Designing a minibinder against a BrnT family toxin

The target was a BrnT family toxin from Alphaproteobacteria.

Target sequence: MEIEFDPAKDAVNIAKHGVSLSRAADLEILAFIEDDRNEYGEVRYRAWGLIDGKSYCLAFTHRNGAVRAISLRRAHRKEMDRYAPQDQ

Starting binder sequence: MIVVRLKSGTLFITERNLRKIRRRYKEWKKLYEAGGLSKSRREGMYKPLKFFEEVIEEVEKNQ

In silico complex, binder last:
């Protein structure tokens, strides 16, 4: 999956969450929602899924057929239970 | 991806995830109705159960 991201946002994401936005390319998306819309009408989405069997939450937008990653972090148990429950 | 139009907004999920939601709903609804849960656990299950119910109902409308 082709992923775009701002290098400055990637550096912040690594510092804050310990994971590069480039890992969004490895995300197996199980669910996503339309989360917000910016002042220019650009739709923001929030996705839940797995990277190497671990739960992640990706904030992204669409641009020219590509996914533009905004932030990537481990998913909290409650949000994963709600949007993408796992077998256990 | 399956498109599910909820009151809170549009949800996009895989068919595999929908099967897991149906299974979790059945399990949690059974536990919730059985009456053996702590107050805290019942309160924590309510919103997820209502969410699952809305998803399943909306999907079943489209058959």
């Amino acid at each position: 999956m082709e992923i775009e991201f701002d290098p400055a946002k990637d550096a912040v994401n690594i510092a804050k969450h310990g994971v590069s936005l480039s890992r969004a390319a490895d995300l197996e998306i199980l669910a996503f929602i339309e989360d917000d819309r910016n002042e220019y009408g650009e739709v923001r989405y929030r996705a839940w899924g797995l990277i190497d069997g671990k739960s992640y939450c990706l904030a992204f937008t669409h641009r020219n057929g590509a996914v533009r990653a905004i932030s990537l972090r481990r998913a909290h148990r409650k949000e994963m239970d709600r949007y993408a429950p796992q077998d256990q | 991806m399956i498109v599910v139009r909820l009151k809170s907004g549009t949800l996009f999920i895989t068919e595999r995830n929908l099967r897991k939601i149906r299974r979790r709903y059945k399990e949690w609804k059974k536990l919730y109705e059985a009456g053996g849960l702590s107050k805290s656990r019942r309160e924590g299950m309510y919103k997820p159960l209502k969410f699952f119910e809305e998803v399943i109902e909306e999907v079943e409308k489209n058959q």

Every structure and every effect on binding described here was computed rather than measured.

1. With F12Y and F51R, the binder was predicted to fall behind the starting design, which remained the baseline. In the binder's second strand, Y12 kept the backbone hydrogen bond and packing that F12 had made with target F32. In its second helix, F51 had rested against target R82 and Y83, whereas R51 lost that packing and brought a positive charge close to R82. This exchange may have been the cost, despite a new contact between binder F52 and target P85, but the substitutions were not tested apart.

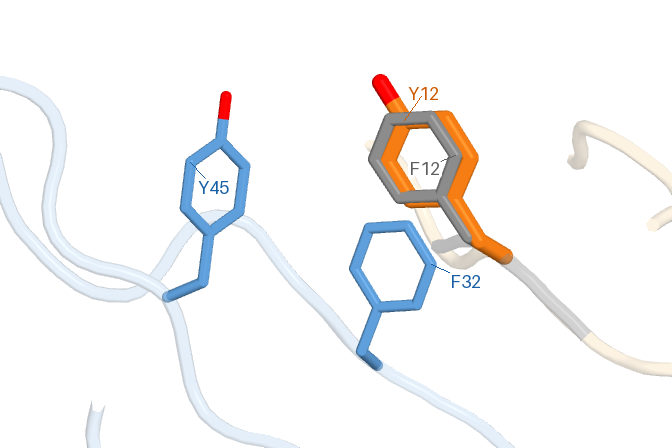
F12Y beside target F32 and Y45, with the old side chain in gray, the new one in orange and target residues in blue. Here and below, any dashes link polar atoms that lie close in one sampled model; the description keeps to bonds found in a majority of the models.

2. Against the baseline, the T14L and I21M variant lost heavily on predicted affinity. Binder T14, in the loop after the second strand, had packed against target L30 and shared a backbone hydrogen bond with it, while I21, in the first helix, had met target P85. The variant could not be placed reliably on the target. A bulkier or longer side chain may have fitted poorly at either site.

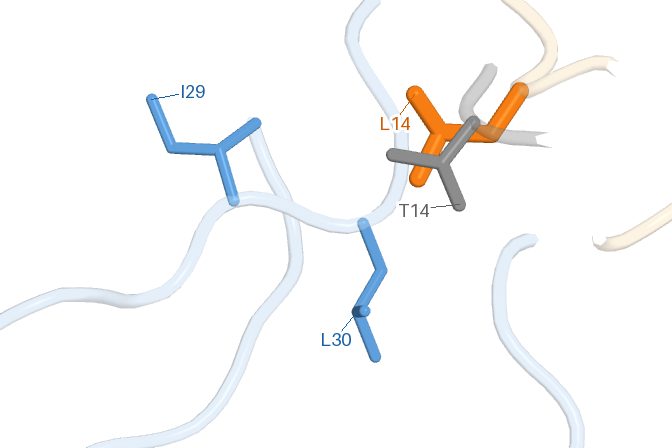
T14L near target I29 and L30, with the variant laid onto the earlier design's pose.

3. For F12Y with R23K, predicted binding was higher, and this variant became the baseline. Binder Y12 again preserved the backbone hydrogen bond and packing with target F32, as expected when one aromatic ring replaces another. In the first helix, binder R23 had formed a salt bridge with target D87, which K23 only grazed. These contacts did not explain the gain, and neither substitution could be credited alone.

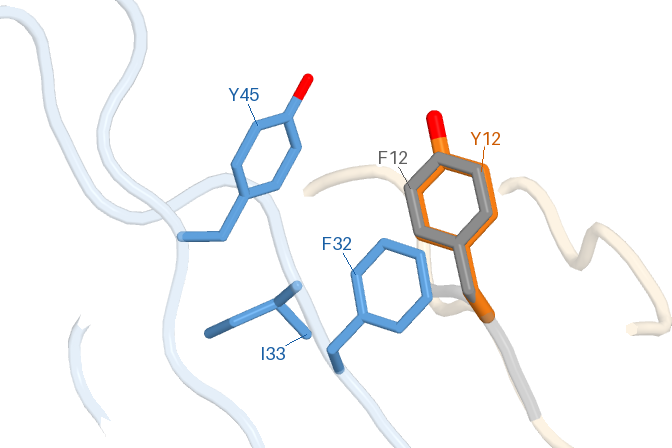
F12Y with target F32, I33 and Y45.

4. With R16D and N17R, the modelled interaction was severely undermined. Both positions lay in the binder's first helix, where R16 had formed a salt bridge with target E28. Binder N17 had hydrogen-bonded to the backbone of target L30 and Y83 and packed against L30 and A84. No dependable binding arrangement emerged for the variant. Aspartate could have repelled target E28, and arginine could have been too long for the space at position 17.

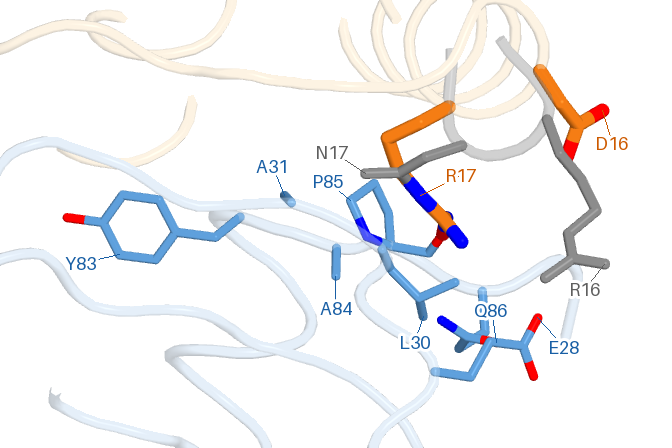
N17R and R16D among target E28, L30, A31 and Y83 to Q86.

5. When Y12F and F52E were introduced, the baseline remained by far the better predicted binder. The variant's placement was uncertain, so its contacts could not be read. Y12F merely restored a ring that had already paired with target F32 in the starting design, which made F52E the likelier cause. Binder F52, in the second helix, had packed against target R82, and glutamate may have been a poor replacement for that broad nonpolar surface despite its complementary charge.

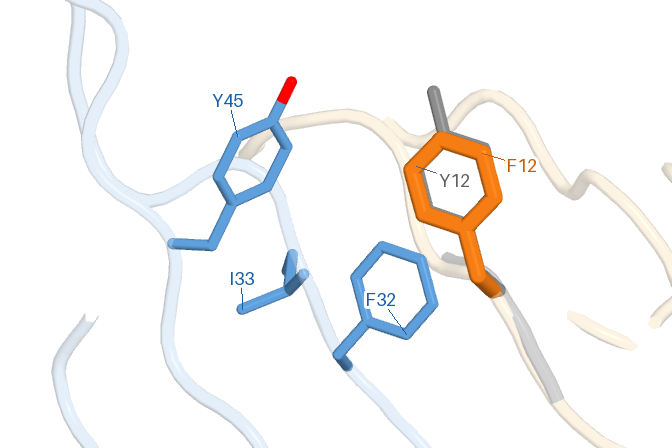
Y12F with target F32, I33 and Y45.

6. The K47Y and F51Y variant lost to the baseline by a wide margin in computed affinity. Both substitutions lay in the binder's second helix. Position 47 made no consistent contact with the target as either residue, and Y51 lay against target R82 and Y83 just as F51 had. The contacts left the loss unexplained, although an awkwardly buried hydroxyl or a disturbance within the binder was conceivable.

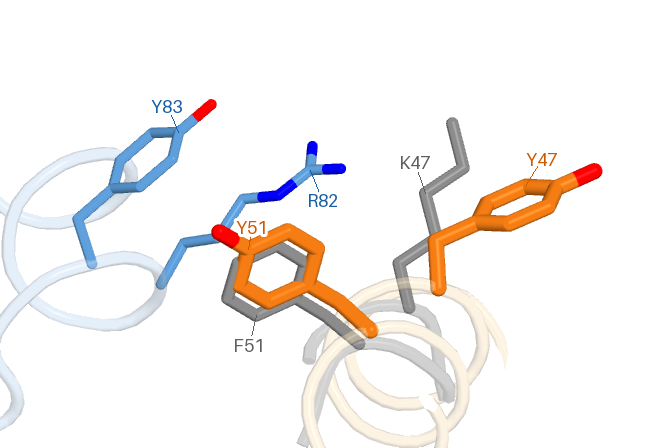
F51Y and K47Y with target R82 and Y83.

7. For L11Q alone, predicted binding was much lower. Binder L11, in the second strand, had packed against target I33 and Y83, and Q11 still reached both. The difference therefore seemed to lie in the chemistry of the contact. A polar amide gives up its hydrogen bonds to water when buried, and these largely nonpolar neighbours probably offered little in return.

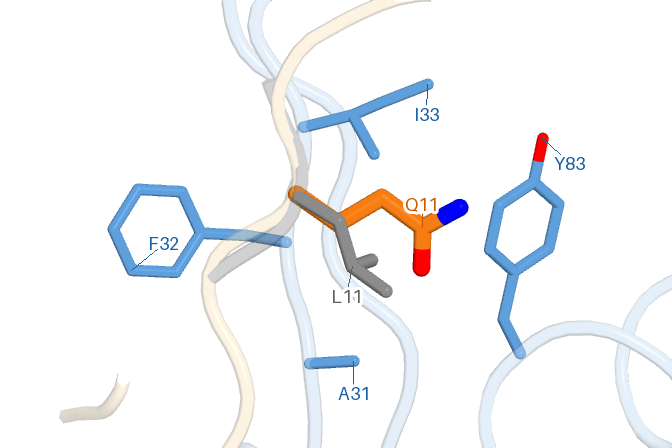
L11Q beside target A31, F32, I33 and Y83.

8. Owing to N17T, the modelled interaction was reinforced, and the substitution joined F12Y and R23K in the baseline. Binder T17 kept the hydrogen bond to the backbone of target L30, but gave up asparagine's bond to Y83 and its packing against L30 and A84. Further along the helix, binder K20 and K23 gained salt bridges with target D87, and K20 also packed against it. The shorter side chain may have let the helix settle more favorably against this target loop, so that contacts lost locally were repaid elsewhere.

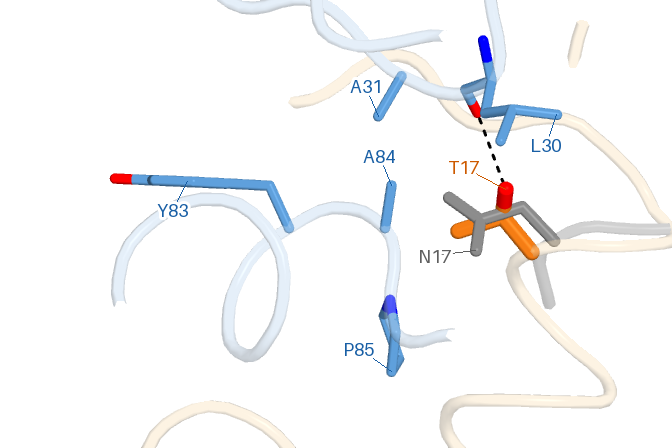
N17T among target L30, A31, Y83, A84 and P85.

9. With Y12F and R16K, the variant roughly matched the baseline in predicted binding and was not carried forward. Binder F12 made the same contacts with target F32 as Y12. Binder K16 retained the salt bridge with target E28 but lacked arginine's hydrogen bond to Q86, and binder K20 stopped packing against target D87. Unless opposing effects cancelled, the tyrosine hydroxyl and the choice between two positive residues mattered little here.

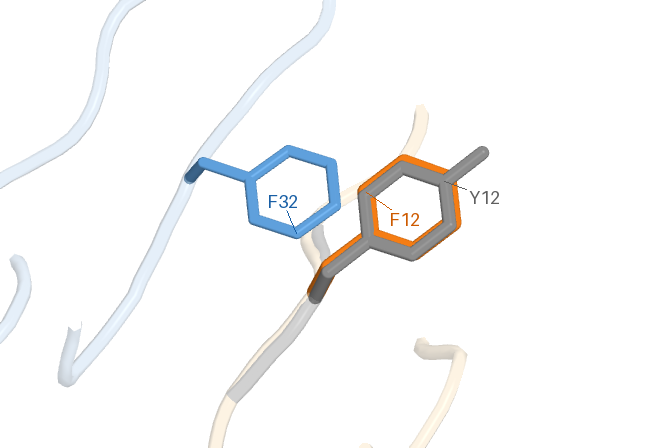
Y12F beside target F32.

10. Against the baseline, the I13L and T17N variant lost on predicted affinity. In the second strand, binder L13 packed against target A31 as I13 had. Binder N17 recovered its earlier contacts with target L30, Y83 and A84, while binder K20 and K23 lost their salt bridges with target D87. This mirrored variant 8, so the return to asparagine probably contributed, and the effect of I13L remained unknown.

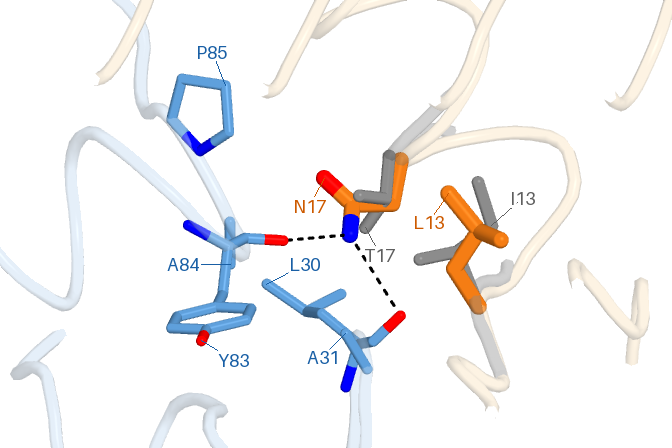
T17N and I13L with target L30, A31, Y83, A84 and P85.

11. For M1A, computed binding was lower. The binder's N-terminal methionine had lain against target F32, whereas alanine made no lasting contact with the target. Methionine's long, flexible, sulfur-containing side chain suits an aromatic ring, and a lone methyl group was presumably too short to reach it.

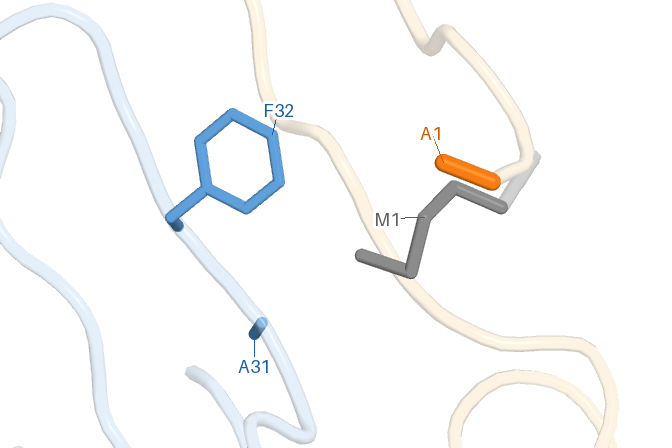
M1A near target A31 and F32.

12. After T10I, the predicted strength of the interaction was essentially undisturbed, and the baseline kept T10. This residue of the binder's second strand had only brushed target F32, I33 and E34. Binder I10 formed a backbone hydrogen bond with target E34, while binder K20 lost its packing against target D87. The two changes may have offset each other, or both may have been minor.

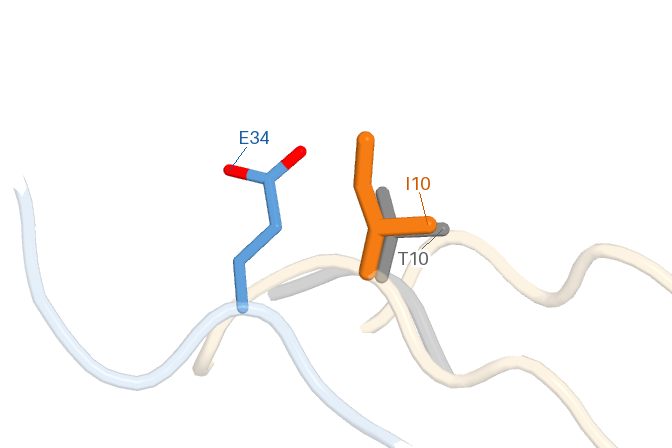
T10I beside target E34.

13. When T17M was introduced, the baseline remained much the better predicted binder. Binder T17 had hydrogen-bonded to the backbone of target L30, and with methionine no reliable complex was obtained. Methionine is longer and has no hydroxyl to offer. Together with the earlier arginine variant, this suggested a confined site suited to a small polar side chain.

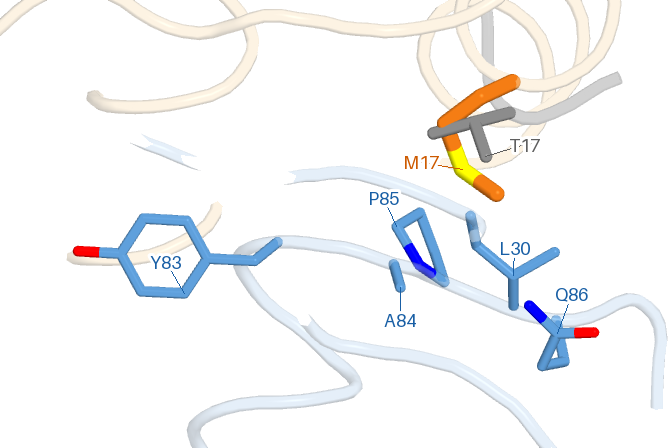
T17M among target L30 and Y83 to Q86.

14. The Y12I and I13V variant lost greatly on modelled affinity against the baseline. Binder I12 kept the backbone hydrogen bond and packing with target F32, and V13 still met target A31. Elsewhere, packing was lost between binder L11 and target Y83 and between binder K20 and target D87. Shrinking two adjacent strand residues may have loosened the wider fit, although their separate shares could not be assigned.

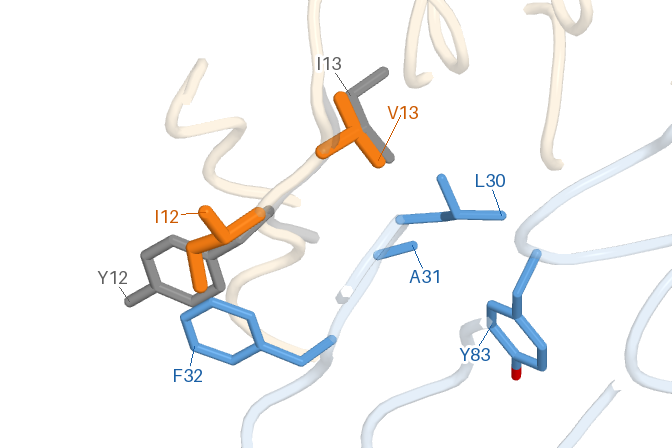
Y12I and I13V with target L30, A31, F32 and Y83.

15. For F51R with F52Y, predicted binding was higher, and both substitutions entered the baseline. Where binder F52 had packed against target R82, Y52 lay against target D81 and P85 and hydrogen-bonded to the D81 backbone. Binder R51 gave up the contact with target Y83 but packed against R82 despite their like charges. Binder T17 gained packing with target A84, while K20 lost packing with target P85 and D87, and K23 lost its salt bridge. Since F51R had accompanied a loss in variant 1, the tyrosine's new hydrogen bond was a plausible source of the gain, but no variant isolated it.

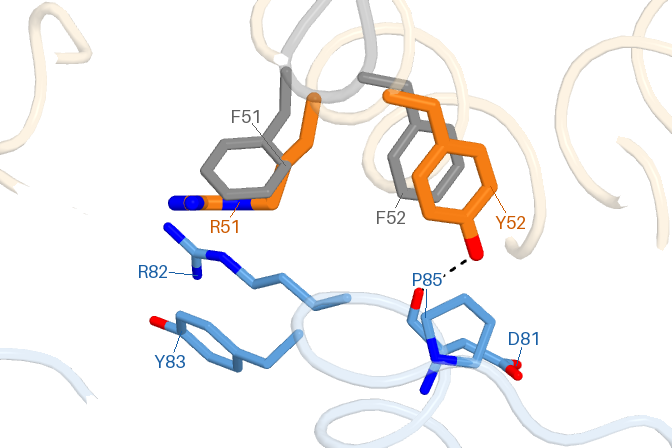
F52Y and F51R with target D81, R82, Y83 and P85.

16. With T17N and Y52M, the computed interaction was badly undermined, and the binder had no trustworthy position on the target. T17N undid the favorable substitution of variant 8, at a residue that now touched target L30 and A84. Y52M removed the ring and hydroxyl of the residue that had engaged target D81 and P85. Weakening the contacts of both helices at once may have been more than the interface could absorb.

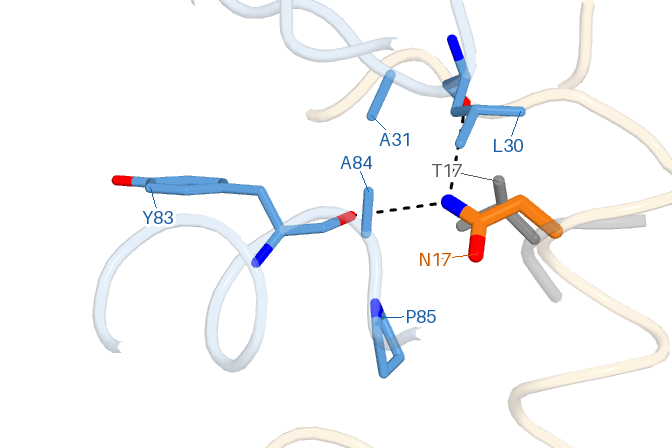
T17N among target L30, A31, Y83, A84 and P85.

17. With R51F and Y52M, the variant was predicted to fall far behind the baseline. Binder F51 again packed against target R82 and Y83 with no clash of charges, but M52 made no stable contact in place of those of Y52. Binder K20 regained target P85 and binder K23 its salt bridge with target D87, while T17 lost its packing with target A84. The restored contacts apparently could not make up for losing an aromatic residue at position 52.

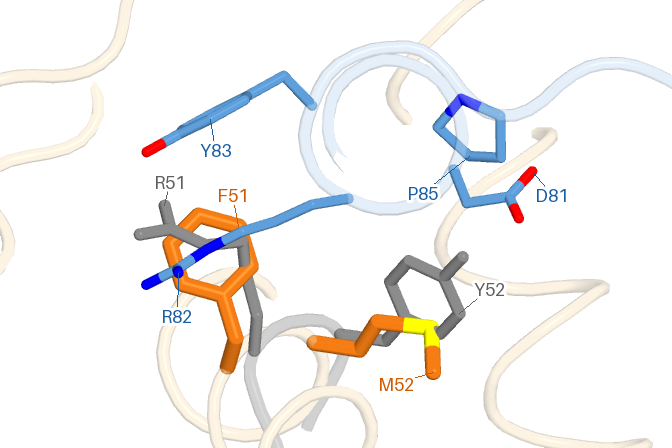
R51F and Y52M with target D81, R82, Y83 and P85.

18. Against the baseline, the L11T and Y52W variant lost on predicted affinity. Binder L11 had by now only light contacts with target A31, F32, I33 and Y83, and T11 kept just those with F32 and I33. Binder W52 hydrogen-bonded to the backbone of target D81 and R82 and packed against D81, but no longer against P85. Binder T17 lost its packing with target A84, and binder K47 replaced R51 as the like charge near target R82. Reduced nonpolar contact from either substitution may have outweighed the added hydrogen bond.

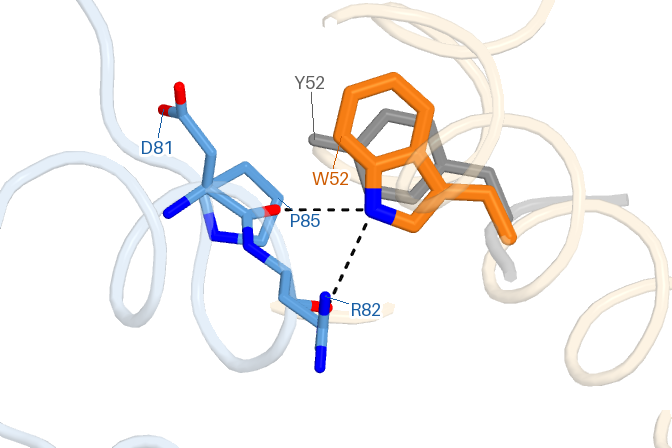
Y52W beside target D81, R82 and P85.

The best design overall was variant 15, which carried F12Y, N17T, R23K, F51R and F52Y. It was predicted to bind far better than the starting design, and its interface was modelled with confidence.

Final binder sequence: MIVVRLKSGTLYITERTLRKIRKRYKEWKKLYEAGGLSKSRREGMYKPLKRYEEVIEEVEKNQ

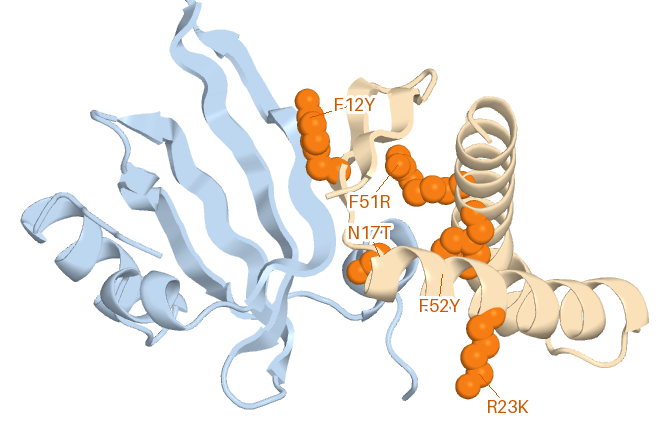
The whole final complex, with the target in pale blue, the binder in pale orange and the side chains that differ from the start as orange spheres.

The predictions favored a binder that held two parts of this target together. Along the target strand, binder positions 12 and 14 made backbone hydrogen bonds with F32 and L30, supported by nonpolar packing. The preferred binder residues there were methionine at 1, leucine at 11, either phenylalanine or tyrosine at 12, isoleucine at 13 and threonine at 14, with a positive residue at 16 facing target E28. Binder position 17 sat between that strand and the target's D81 to D87 segment, and did best as a small polar threonine. Along that segment, the favored design paired binder K20 and R24 with target D87 and D81, packed I21 against target P85, and used a tyrosine at 52, introduced alongside R51, to reach the target backbone.

The predictions argued most directly against glutamine at 11, methionine at 17 and alanine at 1, each tested alone. Paired substitutions also cast doubt on a negative charge at 16, arginine at 17, non-aromatic residues at 52, smaller residues at 12 and 13, and the combinations T14L with I21M and K47Y with F51Y.